# Tuning a nanobody against a VRR-NUC domain protein

Our target was a VRR-NUC domain-containing protein from Veillonella, possibly a single domain of it. The site lay where strands and helices meet, with hydrophobic side chains bordered by charged ones.

Target sequence: MIEKDIERWLGIQLKKLGCIYMKFVSPGNDGVPDRIVVLPGGSVIFVELKDKKGVLMANQRIQVARLRKQGALVFVITGMVEAKLFVDDMERVIHELSSTRIPGNSHTTNH

Starting nanobody: QVQLAESGGGLVQAGGSLRLSCAASGRSRSILAMGWFRQAPGKERDFVAGIFIYGSTTYYADSVKGRFTITRDNYKNTLYLQMDSLKPEDTAVYYCKGHFIFLGASLNTDVWGQGTLVTVSS

The predicted pose of the binder on its target:
Amino acid sequence: MIEKDIERWLGIQLKKLGCIYMKFVSPGNDGVPDRIVVLPGGSVIFVELKDKKGVLMANQRIQVARLRKQGALVFVITGMVEAKLFVDDMERVIHELSSTRIPGNSHTTNH
Amino acid sequence: QVQLAESGGGLVQAGGSLRLSCAASGRSRSILAMGWFRQAPGKERDFVAGIFIYGSTTYYADSVKGRFTITRDNYKNTLYLQMDSLKPEDTAVYYCKGHFIFLGASLNTDVWGQGTLVTVSS
Repeated sequence: MIEKDIERWLGIQLKKLGCIYMKFVSPGNDGVPDRIVVLPGGSVIFVELKDKKGVLMANQRIQVARLRKQGALVFVITGMVEAKLFVDDMERVIHELSSTRIPGNSHTTNH
Repeated sequence: QVQLAESGGGLVQAGGSLRLSCAASGRSRSILAMGWFRQAPGKERDFVAGIFIYGSTTYYADSVKGRFTITRDNYKNTLYLQMDSLKPEDTAVYYCKGHFIFLGASLNTDVWGQGTLVTVSS
């Protein structure tokens, strides 16, 4: 399975979960992660996709390190197995967000 | 009103090990990710390791890969950093960070601990 197939599948799954999934391009900053994922609630995750045999190139390692140093969330997903695990994790997180909106209760309840 | 508290820092000889803990307290929150950062004397704060909260996905700075291991106990709401084969360049204040998500009127927010000092002597 090539990177393009994994990317297409991942995008479909994340959109089904209510995420925005966009290509990320930064002219003059070669090696930035390929994708931005915006979750319900506004959190942002940077995603770099690799097929099973793909590795980060030197410019990608630099950009990932820059983003992580600033506290940004950057996930490097290698292969379809990791992509499926990532989607499972995202589904659990998003489900928890929905569950914390029970009528008459907020997730910042003050008692 | 989530608070993070680090512990486990101290003085250790090069080649030794330490285990840092980060306990989260406060109201239940949706956690997206947690991690460790460090700040050596006279340096900017730098990334050490991170974990996506519901998966096994972990990631490390190149300088610590193979020596440090990040884990989390979901039931205790505690993040750990096992530090093995410590070197003098690992000397720093280590900070725990959580990225918490809220819906409704809340803002998504990063929460930082107060830090725990690790000193590695030669």

Every structure and binding effect here was computed from modelled interfaces, not measured. Numbering runs sequentially along each chain, without an antibody scheme. Each step mutated the best nanobody so far, the parent.

## 1. Y54S, G55S and I101L

We began with Y54S and G55S in CDR2 and I101L in CDR3. Y54 had rested on the target's D89, R92 and V93 and hydrogen-bonded to E96. G55 had no lasting contact, and I101 met target L97.

Predicted binding was far weaker, and no reliable pose emerged. Losing the tyrosine ring was a plausible cause, though not an isolated one.

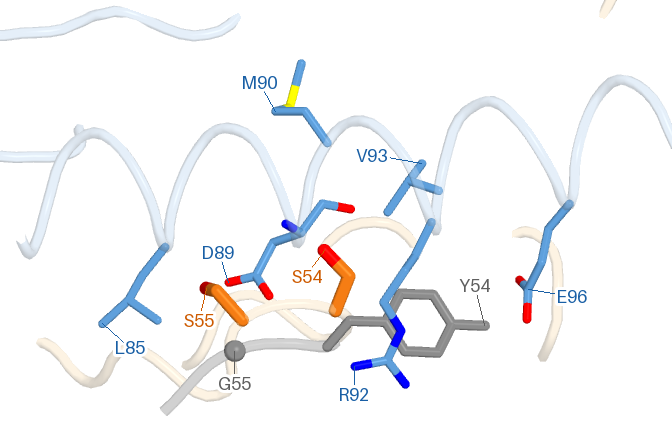
Y54S and G55S, laid onto the parent's pose near target D89, R92, V93 and E96, with old side chains gray, new ones orange and target residues blue. In every panel, a dashed line is a polar contact in that particular model; the text follows the consensus of the predictions, so the two can differ.

## 2. F52Y, G55M and L103D

Next came F52Y, G55M and L103D. F52 had packed against target F75, D89 and M90, G55 was free, and CDR3's L103 lay against target P40, L97 and R101.

Predicted affinity decreased. In a shifted pose, Y52 hydrogen-bonded to target R68 and the V74 and F75 backbone, M55 reached target F75 and F86, and D103 only grazed target T100. The added hydroxyl may have drawn the ring from its hydrophobic seat.

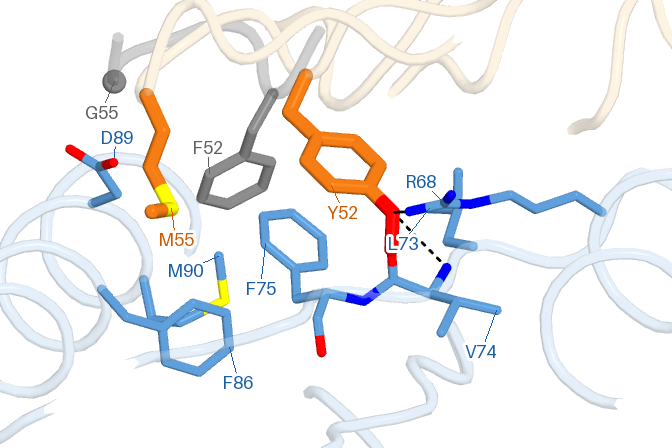
F52Y and G55M with target R68, V74, F75, F86 and D89.

## 3. S28V and Y54Q

S28V changed a CDR1 residue without steady contacts, while Y54Q replaced the ring lying on target R92 and V93.

The predicted effect was strongly negative, and the nanobody could not be placed with confidence. Glutamine can hydrogen-bond, but probably could not replace the ring's broad surface.

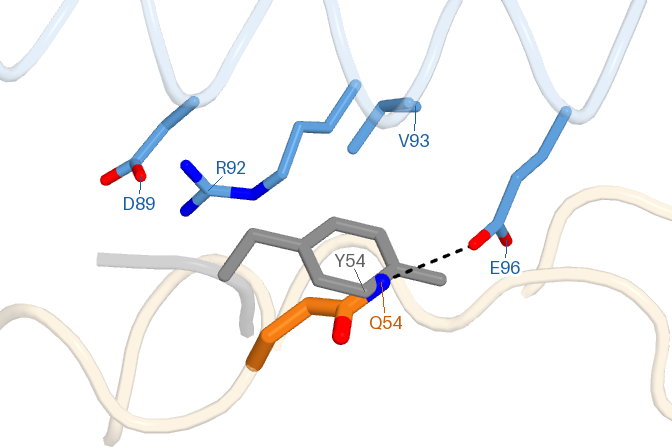
Y54Q with target D89, R92, V93 and E96.

## 4. Y54D and F102Y

Y54D put a charge in place of that same ring, and F102Y altered a CDR3 residue that brushed target L97.

The pair was predicted to destabilize the complex. D54 formed a salt bridge with target R92 but sat near the like-charged D89, and Y102 met target P103. Repulsion and lost packing probably outweighed the bridge.

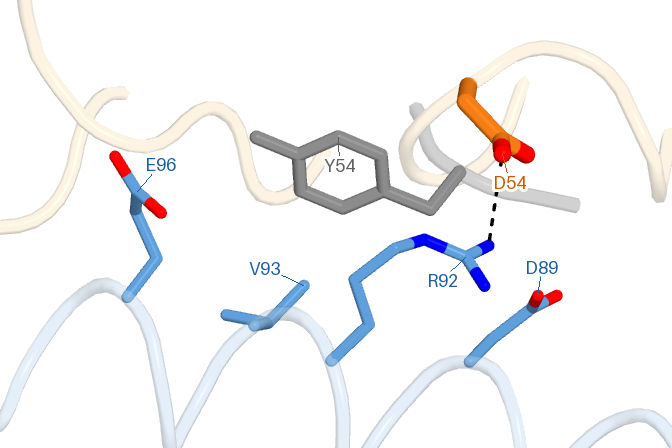
Y54D with target D89, R92, V93 and E96.

## 5. S30F and L32Y

S30F and L32Y brought aromatics into CDR1. S30 had touched target L97, and L32 nestled among target L39, I45, L73 and V93.

Predicted affinity fell sharply, with no dependable pose. The hydrophobic cluster around the leucine may have lacked room for a ring.

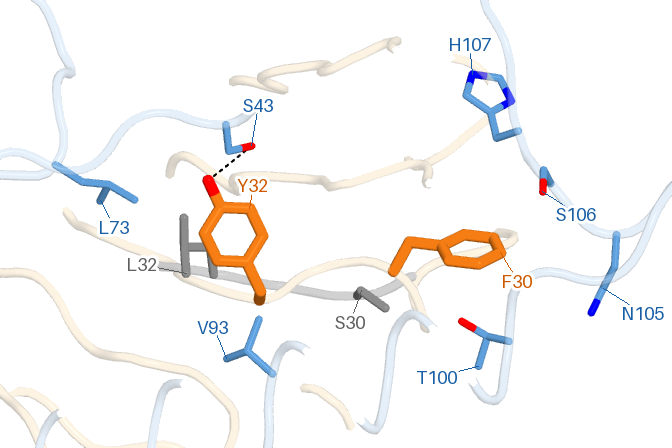
L32Y and S30F with target S43, L73, V93 and T100.

## 6. A33L and F102W

A33L enlarged a CDR1 residue resting on target L73, and F102W enlarged one skimming target L97.

Predicted binding was much weaker, and the placement was uncertain. Crowding against target L73 was one possible explanation.

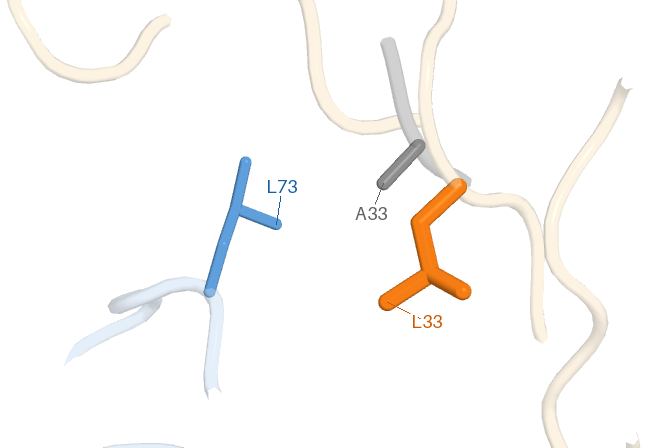
A33L with target L73.

## 7. I31E and I53V

I31E in CDR1 and I53V in CDR2 replaced isoleucines that only grazed target V93.

The predicted effect was negative. E31 kept that light touch, V53 lost it, and the nanobody's T57 left target F75. These modest changes did not clearly explain the result.

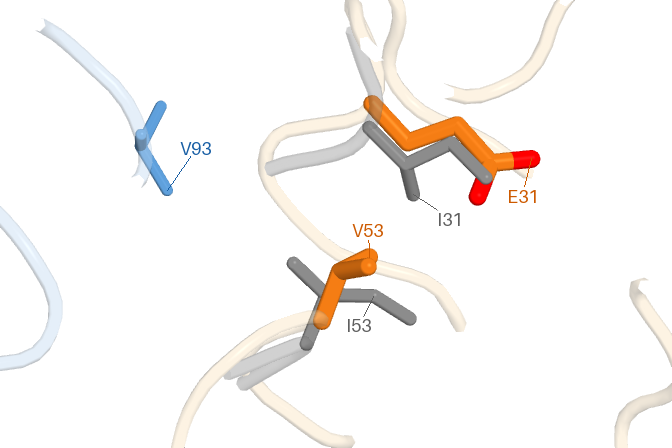
I31E and I53V with target V93.

## 8. R29H, L32W and K97Y

This step combined R29H and L32W in CDR1 with K97Y in CDR3. R29 had no regular partner, L32 occupied the hydrophobic cluster, and K97 hydrogen-bonded to the target's G71 backbone.

The mutations were predicted to destabilize the complex greatly, leaving no trustworthy pose. As in step 5, a ring at position 32 may have been too bulky.

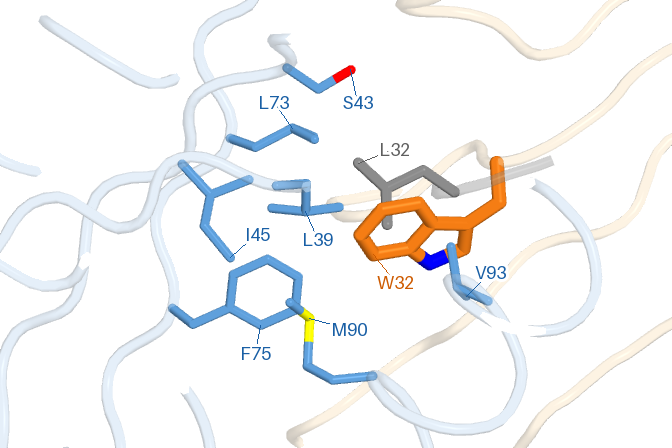
L32W with target L39, I45, L73 and V93.

## 9. I101A and G104Q

Within CDR3, I101A trimmed a side chain packed against target L97, and G104Q added one where there had been no steady contact.

Predicted affinity increased, and this variant became the parent. A101 lightly touched target S43 and L97, while Q104 brushed target G41 and I102. Such faint contacts left the gain unexplained, though the loop may have settled more easily.

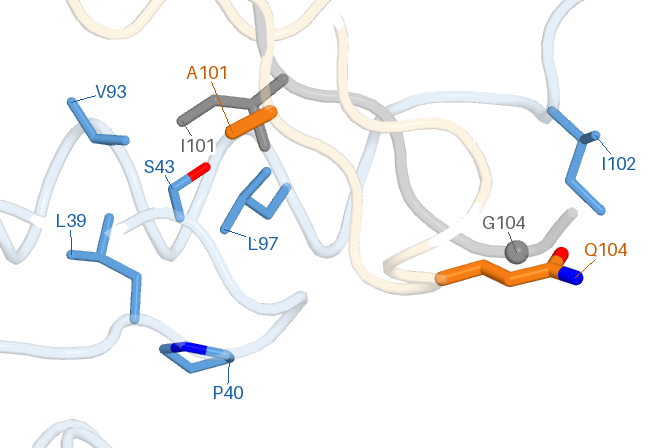
I101A and G104Q with target S43, L97 and I102.

## 10. S28T and L103S

S28T changed a residue without a partner, and L103S removed a leucine lying against target P40 and L97.

Predicted binding was weaker. T28 found no partner either, S103 just reached target G41, and the nanobody's H99 and N108 lost hydrogen bonds to the target. CDR3's hold may have loosened in this pose.

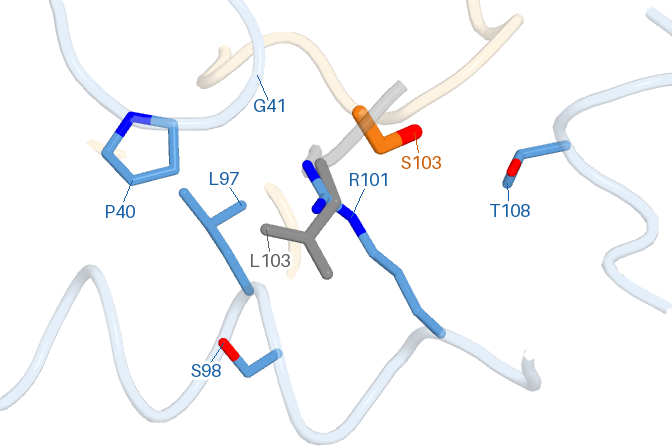
L103S with target P40, G41 and L97.

## 11. G50D, Y59T and L103S

Here L103S, again replacing the leucine on target P40 and L97, joined G50D and Y59T in CDR2. G50 had made no steady contact, and Y59 leaned on target R68.

The combination was predicted to stabilize the complex and became the parent. The pose shifted, with T59 packing against target F75 and hydrogen-bonding to R68 and the V76 backbone. The nanobody's S56 and T57 gained hydrogen bonds to target D89. D50 grazed target L73 and F75, and S103 was free. Given step 10, the CDR2 mutations probably drove the gain.

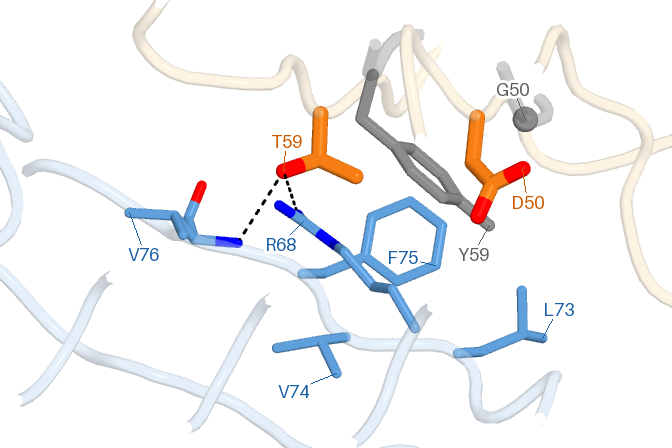
Y59T and G50D with target R68, L73, F75 and V76.

## 12. G55S and T59P

G55S altered a glycine brushing target D89 and R92, while T59P replaced the threonine bonded to target R68 and V76.

The predicted effect was severely negative. The pose moved, S55 skimmed target D89, and P59 merely packed against target R68. Proline has neither a hydroxyl nor a backbone NH, which likely cost those bonds.

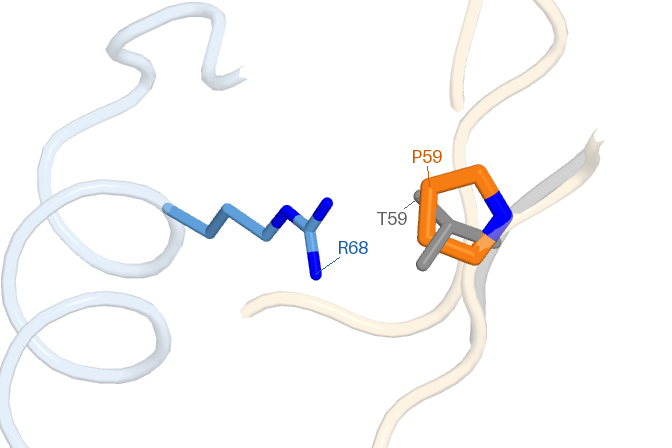
T59P with target R68, the parent laid onto the new pose.

## 13. F52R and S56P

F52R replaced a ring now surrounded by target I45, F75, F86, D89, M90 and V93. S56P replaced a residue whose backbone bonded to target D89.

Predicted affinity dropped steeply, and no convincing pose remained. Either burying a charge or losing a backbone NH could have been responsible.

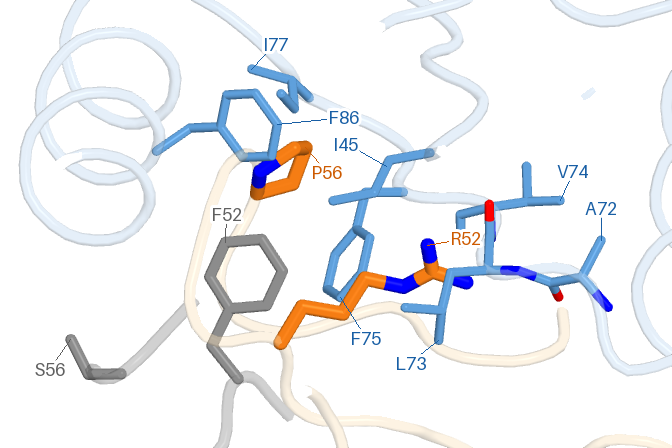
F52R and S56P, laid onto the parent's pose, with target I45, F75 and F86.

## 14. F52Y and F102L

F52Y added a hydroxyl to that enclosed ring. F102L replaced a residue now packed against target G42 and S43, with a backbone bond to S43.

Predicted binding was far weaker. The pose shifted, Y52 retained only target F75, and L102 kept just the backbone bond. As in step 2, a polar tip seemed ill-suited to this pocket.

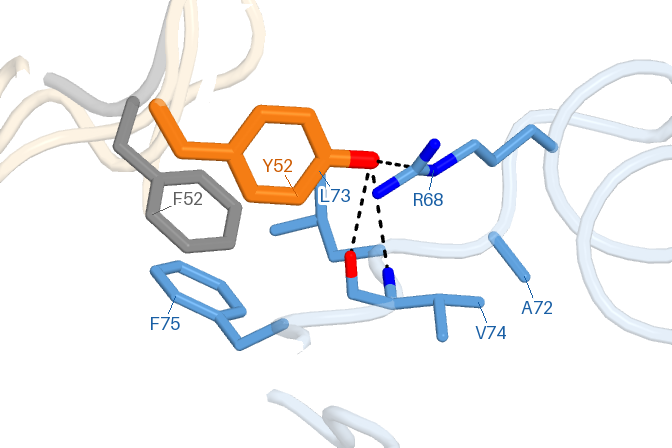
F52Y with target R68, L73 and F75, the parent laid onto the new pose.

## 15. R29K and F102M

R29K changed a residue touching target T100, and F102M changed the ring on target G42 and S43.

Predicted affinity was essentially unchanged, so the parent stayed. K29 lost its contact, but M102 preserved both packing and backbone bond, suggesting that aromaticity was unnecessary there.

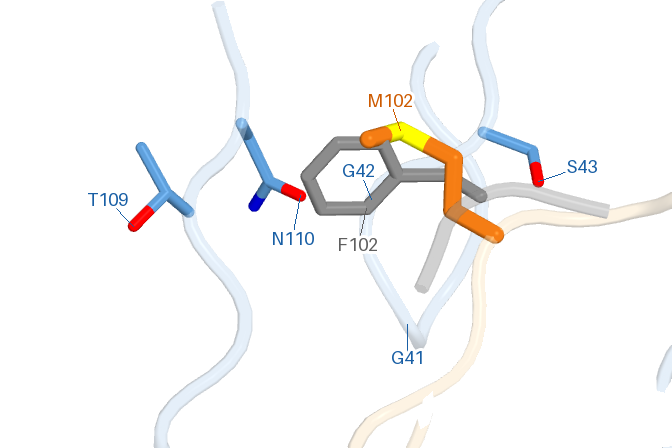
F102M with target G41, G42 and S43.

## 16. R29W and T59I

R29W replaced the arginine on target T100, and T59I replaced the threonine bonded to target R68 and V76.

Together they were predicted to destabilize the complex markedly. In a shifted pose, W29 spread across target T100 to P103, while I59 packed against target R68 and F75 without hydrogen bonds. Extra packing apparently could not compensate for the missing hydroxyl.

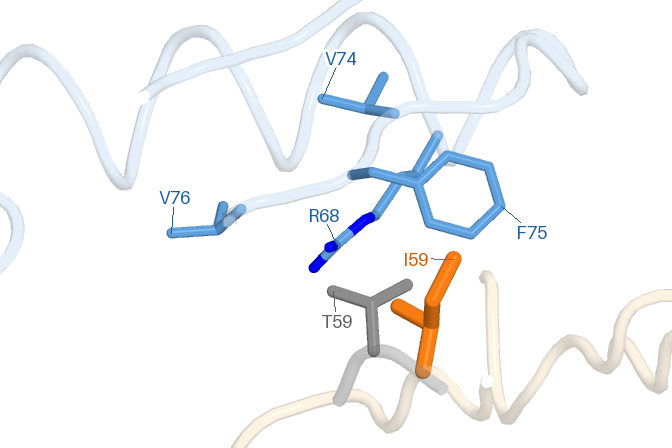
T59I with target R68, F75 and V76.

## 17. A33M and S56N

A33M lengthened the alanine on target L73, and S56N changed the serine whose backbone bonded to target D89.

Predicted affinity decreased sharply. N56 kept that bond and M33 also reached target F75, but T59 and F102 lost their bonds to target V76 and S43, respectively. The bulkier methionine may have wedged the surfaces apart.

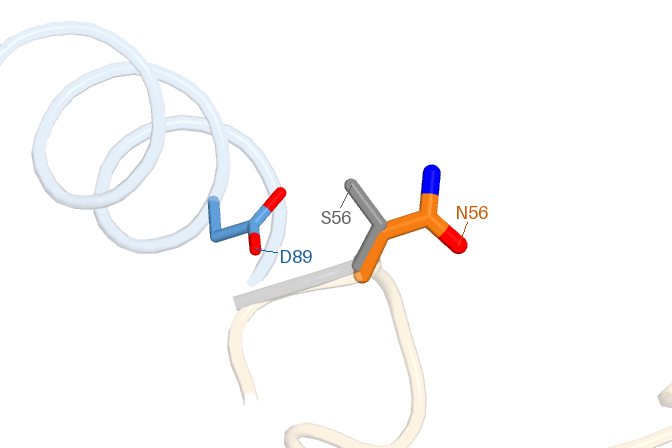
S56N with target D89.

## 18. F52L and A105G

F52L put a smaller hydrophobe into the pocket around target F75 and F86, and A105G trimmed a CDR3 residue without steady contacts.

Predicted binding was stronger, and both mutations were kept. L52 packed against target F75, F86 and D89, while G105 remained free. Leucine may have fitted more comfortably, although added loop flexibility could also have contributed.

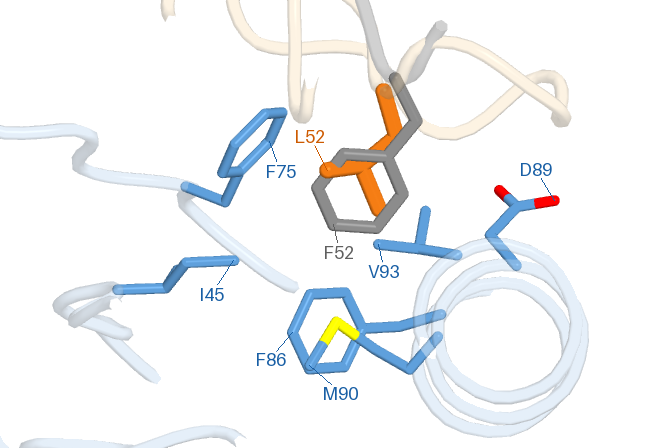
F52L with target I45, F75, F86, D89, M90 and V93.

## What the target wants from a binder

The best design came from step 18 and carried G50D, F52L, Y59T, I101A, L103S, G104Q and A105G. Its modelled interface was confident, and its predicted binding was far stronger than the starting nanobody's.

Final nanobody: QVQLAESGGGLVQAGGSLRLSCAASGRSRSILAMGWFRQAPGKERDFVADILIYGSTTTYADSVKGRFTITRDNYKNTLYLQMDSLKPEDTAVYYCKGHFAFSQGSLNTDVWGQGTLVTVSS

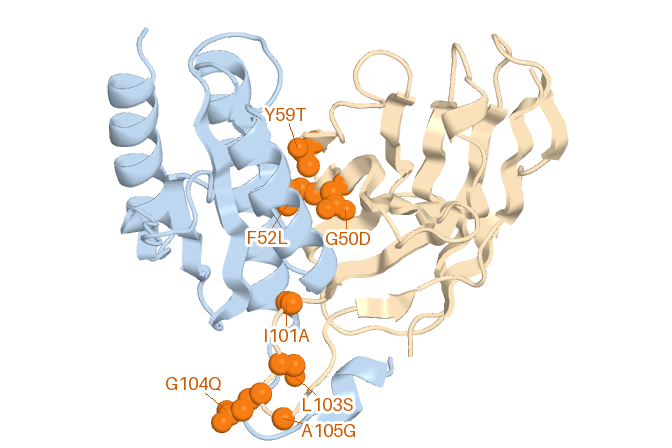
The final complex, with the target pale blue, the nanobody pale orange and mutated side chains as orange spheres.

The predictions favored an interface centered on CDR2: a nonpolar leucine at 52 against target F75 and F86, tyrosine at 54 over target R92, V93 and E96, and threonine at 59 bonding to target R68 and V76. The nanobody's S56 and T57 supplied hydrogen bonds to target D89.

Around this core, they favored compact L32 and A33 against target L73, and phenylalanine or methionine at 102 beside target G42 and S43. Framework E44 and D62 formed salt bridges with target K69 and R61, though neither was varied.

They disfavored rings at 32, larger residues at 33, tyrosine or arginine at 52, nonaromatic polar residues at 54, and proline or isoleucine at 59. Because mutations always came in groups, these preferences remain inferences, firmest where several steps agreed.